# Mutations in a minibinder against a DUF2442 domain-containing protein

Target, a DUF2442 domain-containing protein from Bacteroidota: MISKKRNGFRKITVDNAIYYWRLNNVIEIRPDQNQSNKLEIDFGYFDHWEFANHPEERPEDFEPKIVTPGFIKRIIQNAIQLDWDINDKNKVLKLSYRNNEFRILE

Starting minibinder, 93 residues: MLEDLIAVLFDILLKILKENKVPEKVLKKVEKLKKEAIGAKSVKELKKLVKKFRKYAKKIERDYGIIIPDDEYFEALVELKEYIKEEEKKENQ

Here is the predicted structure of the unmutated complex.
Amino acid sequence: MISKKRNGFRKITVDNAIYYWRLNNVIEIRPDQNQSNKLEIDFGYFDHWEFANHPEERPEDFEPKIVTPGFIKRIIQNAIQLDWDINDKNKVLKLSYRNNEFRILE
Amino acid sequence: MLEDLIAVLFDILLKILKENKVPEKVLKKVEKLKKEAIGAKSVKELKKLVKKFRKYAKKIERDYGIIIPDDEYFEALVELKEYIKEEEKKENQ
């Protein structure tokens, strides 16, 4: 069971359902009713410090720069439209976010 | 000047944090790190403070979802790291 305070997860309500989310290089989202189900968003995060000595190797910049509750809501709604089934147990769905578009990762 | 590079890095972070209304405690800690870095008396001390800053910036990112990725910040970071590298060469000669 994920602790809300100790694991850095925040709570959000989207369309009358409760989810927990956190940012750690990717965005991780879990439904309250089925926390074995994980939605994972790769938005292209990279650590600027890793490239300060090698600026020519810096990856393409990413968005968003601030992960807001509004963006988390948008993620959840898009994932449901992409057939994320929050009742599936022990399932991971991975999406990418690039150019203002969500896509399923293979 | 070194003081200017340090000020640019910290002021970019402080501006972003203020715009996103983080608690005053967070702002005060970043301001304290800024003052300590500007007041550093050796390259060794400066490297230690820059490492503390990096660690704290990563914590802010995780705790508040705030990622600091503009070109001015990156350019200042590159210049600061080049400065530290050159000063280390002088001390080792």

The site comprises a helical stretch of the target bearing H48, W49, F51, A52 and P55, flanking loops that include Y45, D47, R58 and K65 to V67, and strand residues R10 and L23. The binder presents helices 3 and 4 and their connecting loop.

Every structure and binding outcome described here is computed rather than measured. Each design mutates the parent, the best binder so far, and is compared with it.

## 1. P69D and K81Y

Binder loop residue P69 rests against target H48 and K65, and K81 in helix 4 against target A52. Together, P69D and K81Y rank higher and are carried forward. D69 keeps both contacts and forms a salt bridge with target K65, despite the like charge of nearby target D61. Y81 lies against target W49. Either charge pairing or aromatic packing could explain the gain.

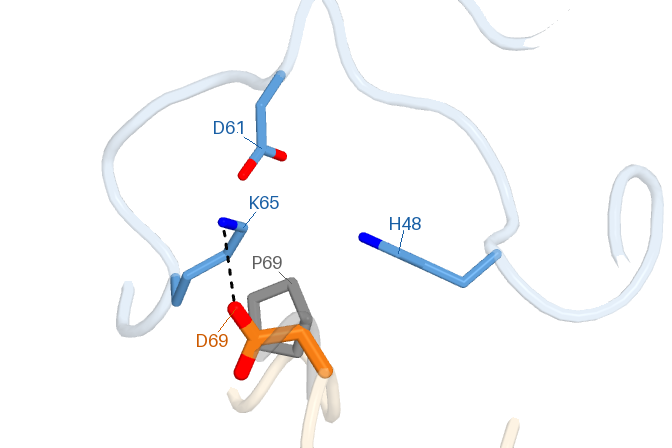
P69D beside target H48, D61 and K65, with the old side chain gray, the new one orange and target residues blue. Here and below, any dashes link polar atoms that lie close in one sampled model; the text goes by what most predictions agree on, which may be fewer bonds.

## 2. L13V, P23D and D71E

In the parent, none of L13 (helix 1), P23 (a loop) and D71 (helix 4) contacts the target consistently. The combination of L13V, P23D and D71E is predicted to be beneficial and is retained. E71 forms a salt bridge with target R58, plausibly through glutamate's longer reach, and binder Y73 gains a hydrogen bond to target W49. V13 and D23 stay off the interface but may still contribute.

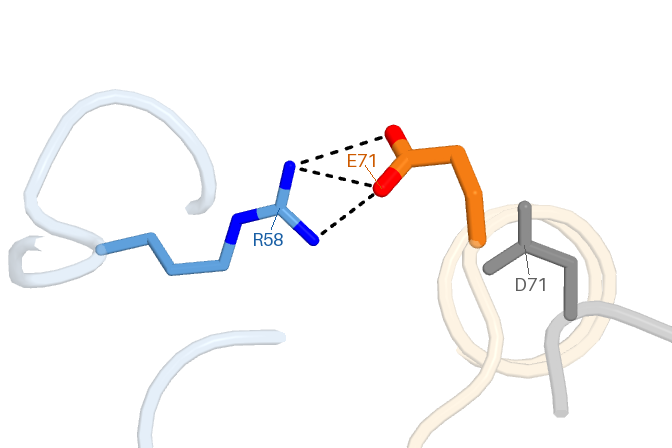
D71E with target R58.

## 3. I66G and Y73F

I66G removes a binder loop side chain that touches the target's own I66, while Y73F removes the hydroxyl from a helix 4 residue hydrogen-bonded to target W49. The design ranks far lower, and the parent stays. No reliable complex is predicted. Lost packing, a more flexible loop or the missing hydroxyl could each be responsible.

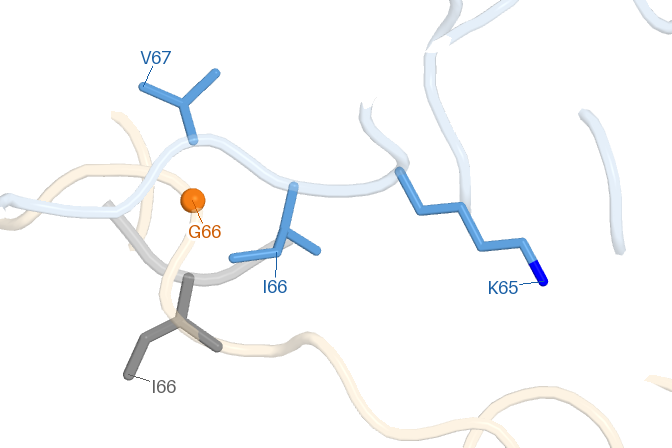
Binder I66G with target K65, I66 and V67.

## 4. R54M and E61P

In binder helix 3, R54 pairs with target D47 and leans on target W49, while E61 packs against and hydrogen-bonds to target Y45. R54M with E61P brings a large predicted loss, and neither is kept. The binder cannot be placed with certainty. Methionine cannot form the salt bridge and proline tends to disrupt helices, so either may be at fault.

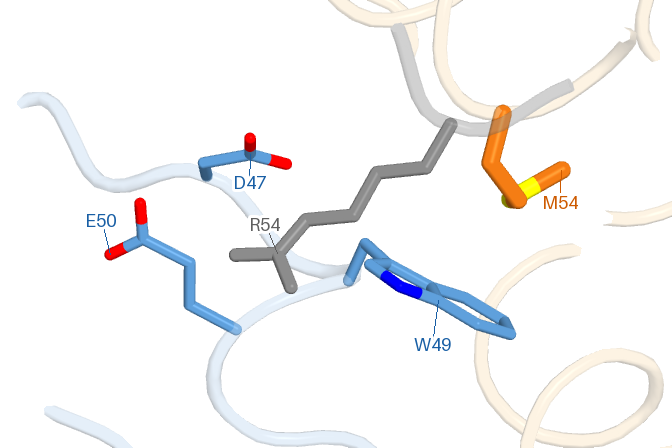
R54M near target D47, W49 and E50.

## 5. A57V

A57V enlarges a helix 3 residue that has no persistent target contact. It is predicted to strengthen binding and joins the parent. V57 also makes no lasting contact, although binder Y73 now packs against target W49 and helix 4 loses contacts with target N53 and P55. The contacts offer no clear explanation; altered packing within the binder is one possibility.

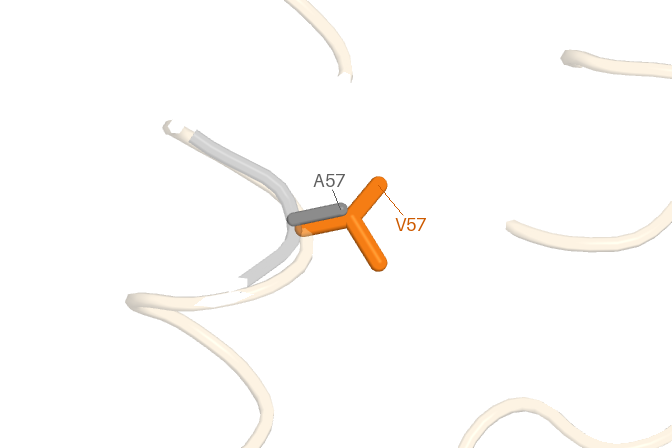
A57V, with no target residue near enough to draw.

## 6. D69T

D69T replaces the binder aspartate that hydrogen-bonds to target H48 and pairs with target K65. This design ranks lower, so D69 stays. Threonine still touches both residues but makes neither polar interaction. This suggests that those bonds outweigh any repulsion from target D61.

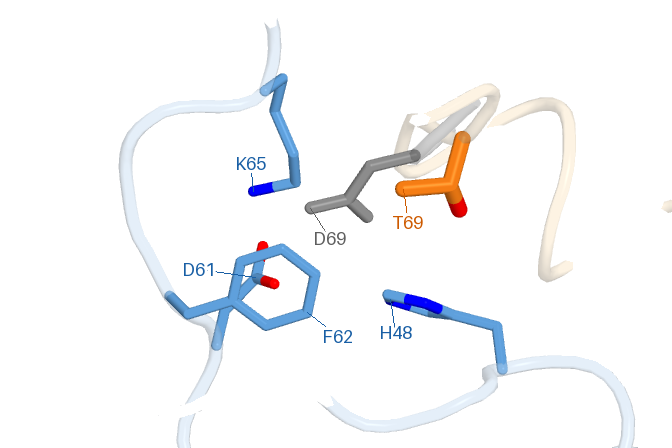
D69T among target H48, D61, F62 and K65.

## 7. D69P and Y81F

D69P restores the starting proline in place of the aspartate bonded to target H48 and K65. Y81F alters the ring lying against target W49 and A52. The pair is predicted to be strongly deleterious and is dropped. No dependable binding mode emerges. Losing the carboxylate probably matters, but the starting design docks with P69, so Y81F or the changed background may contribute.

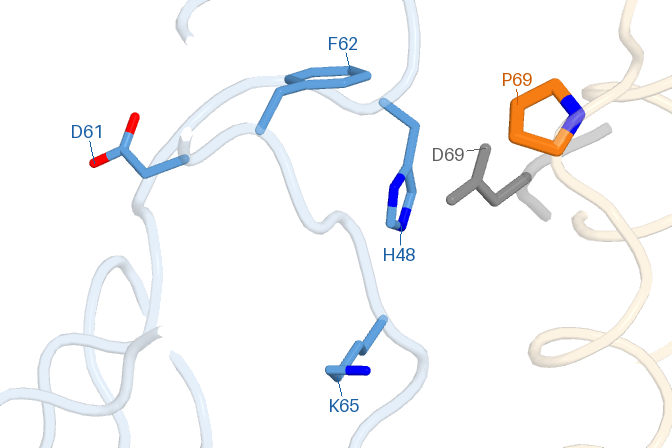
D69P with target H48, D61, F62 and K65.

## 8. D63W and Y64E

At the end of binder helix 3, D63 makes a backbone hydrogen bond to target R10, which Y64 only grazes. D63W and Y64E together are predicted to weaken binding and are not adopted. W63 keeps the bond and touches target G8, and E64 forms a salt bridge with target R10. However, binder R62 loses its bond to that arginine, and binder F74 leaves target A52. The added contacts may come at the expense of the existing fit.

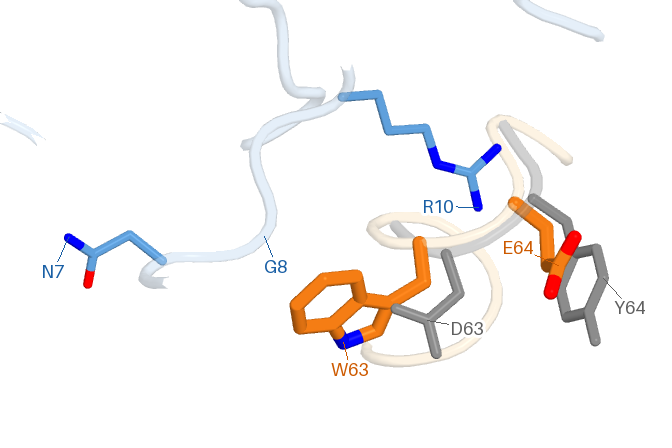
D63W and Y64E beside target N7, G8 and R10.

## 9. F74S

F74S puts a small polar residue in helix 4, where the binder's phenyl ring nestles among target H48, F51, A52, P55 and R58. The result is a large predicted loss, and F74 is retained. The variant has no well-defined position on the target. This single mutation points to F74 as an anchor, covering a surface that serine cannot.

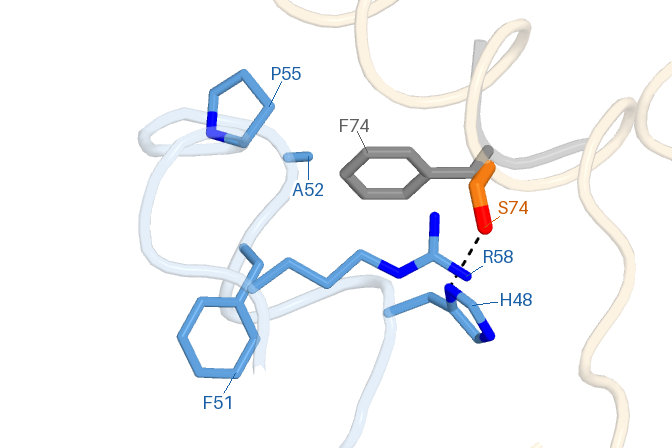
F74S with target H48, F51, A52, P55 and R58.

## 10. K34Y and D69P

K34Y changes a helix 2 residue without stable target contacts, and D69P removes the carboxylate that engages target H48 and K65. The design ranks far below the parent, which stands. No convincing complex is modelled. Both designs that restore P69 fare similarly, which implicates proline in this background, although neither isolates it.

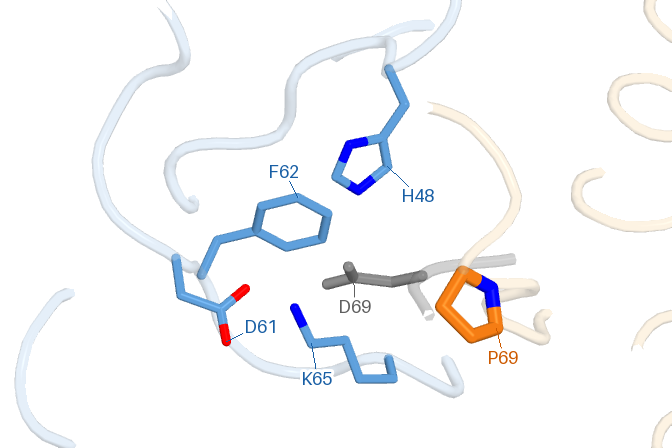
D69P laid onto the parent's pose, with target H48, D61, F62 and K65.

## 11. F53L and E75K

Binder F53 in helix 3 touches target W49, whereas E75 in helix 4 has no regular target partner. F53L with E75K yields a predicted gain and becomes the parent. L53 still meets target W49, and K75 remains unengaged. Binder E61 gains packing against target Y45, and binder V78 against target P55. The smaller leucine may let the helices settle better, though the charge reversal could also contribute.

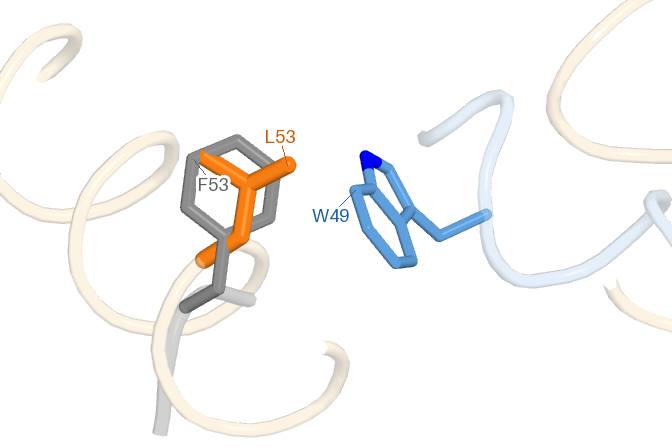
F53L next to target W49.

## 12. I67T and E71M

Binder loop residue I67 sits among target L23, F43, Y45, F62 and K65, while binder E71 pairs with target R58. Combining I67T and E71M is predicted to be deleterious, leaving the parent unchanged. T67 keeps the backbone pairing with target K65 and adds a hydrogen bond there, but loses target L23 and F43. M71 merely brushes target R58, which pairs with binder D69 instead. Reduced hydrophobic packing and the loss of E71's charge are both plausible causes.

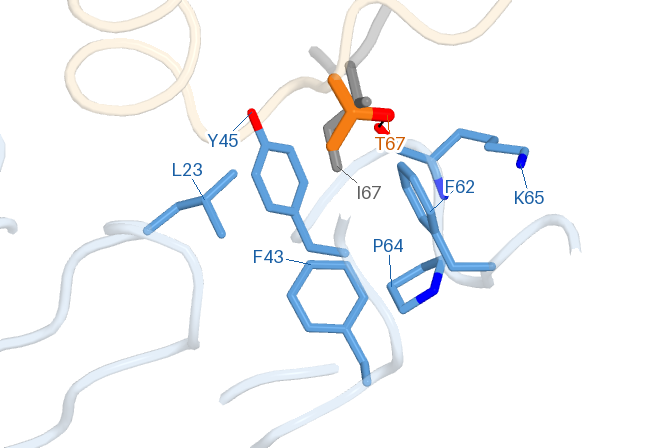
I67T among target L23, F43, Y45, F62, P64 and K65.

## 13. L53F and L77S

Binder L53 contacts target W49, and L77 in helix 4 contacts target W49 and A52. L53F with L77S is predicted to weaken binding greatly, so both leucines stay. Both new residues touch target W49, but S77 misses target A52, and helix 3 loses interactions with target D47 and Y45. Since earlier parents tolerate F53, the polar serine is the likelier cause, though it is not tested alone.

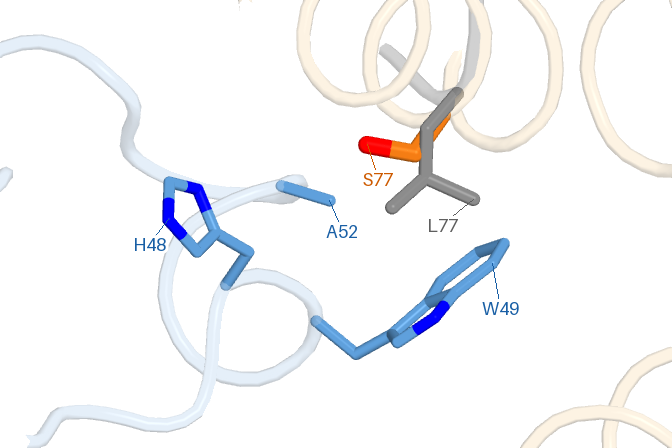
L77S with target H48, W49 and A52.

## 14. Y73I

Y73I replaces the binder tyrosine that both packs against and hydrogen-bonds to target W49. It ranks far lower and is discarded. I73 makes no sustained target contact, and packing against target Y45, A52 and K65 is reduced elsewhere. Isoleucine, shorter and without a hydroxyl, apparently cannot engage the tryptophan from here.

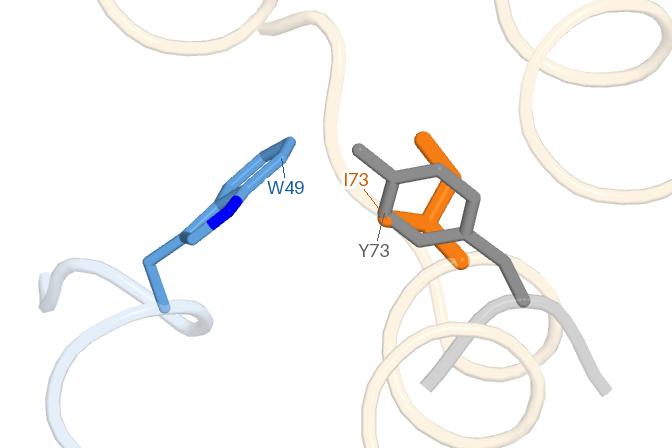
Y73I beside target W49.

## 15. R54N

R54N shortens and neutralizes the binder residue that pairs with target D47 and lies along target W49. The outcome is a predicted loss, so arginine remains. N54 still touches the tryptophan but lacks the salt bridge, and binder K58 loses its hydrogen bond to target Y45. A long, positive side chain appears preferable, consistent with design 4.

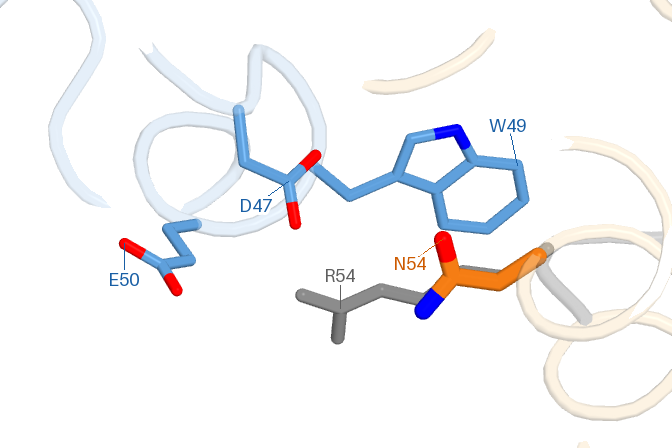
R54N near target D47, W49 and E50.

## 16. E61S and R62T

In binder helix 3, E61 rests on and hydrogen-bonds to target Y45, and R62 makes a backbone hydrogen bond to target R10. With E61S and R62T the design ranks lower, and the parent is kept. S61 only skims target L23, T62 scarcely reaches target K5, R10 and L23, and binder K58 loses its bond to target Y45. The shorter side chains probably leave this edge loosely held.

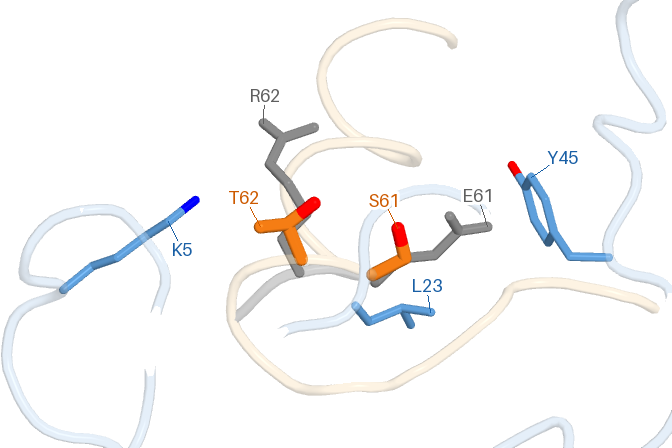
R62T and E61S with target K5, L23 and Y45.

## The best design and what the target favors

The best design carries L13V, P23D, F53L, A57V, P69D, D71E, E75K and K81Y. It ranks far higher than the start, and its interface is predicted with confidence.

Final sequence: MLEDLIAVLFDIVLKILKENKVDEKVLKKVEKLKKEAIGAKSVKELKKLVKKLRKYVKKIERDYGIIIDDEEYFKALVELYEYIKEEEKKENQ

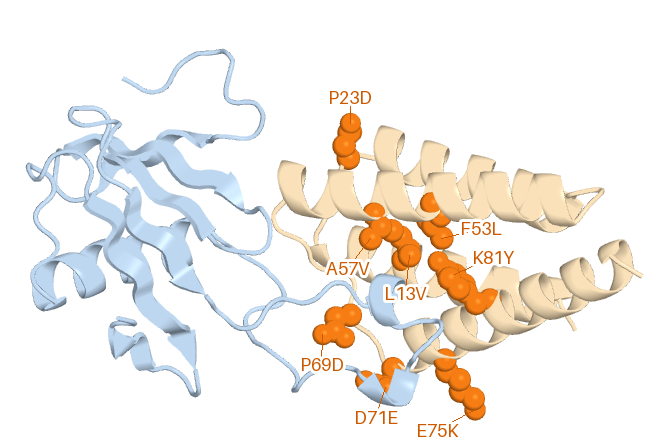
The final complex, with the target pale blue, the binder pale orange and side chains that differ from the start as orange spheres.

The predictions favor a binder that covers the target's helical stretch with aromatic and nonpolar side chains. Single mutations give the strongest support to binder F74, against target H48, F51, A52, P55 and R58, and to binder Y73, which offers target W49 both a ring and a hydrogen bond. Binder V50, L53, L77 and Y81 also surround that tryptophan, and valine is preferred to alanine at binder position 57, outside the contact surface.

Around this core, the models favor complementary charges: binder R54 for target D47, binder D69 for target K65 and, less certainly, binder E71 for target R58. Binder K58 and E61 supply hydrogen bonds to target Y45. In the binder loop, G65 and I67 pair backbones with target V67 and K65, while the side chains of binder I66 and I67 provide hydrophobic packing.

The predictions disfavor removing the rings at binder positions 73 and 74 or the charges at 54 and 69. Combined mutations also caution against proline at 61 or 69, glycine at 66, small polar residues at 61, 62, 67 or 77, and the D63W and Y64E pair, whose new contacts bring no predicted benefit.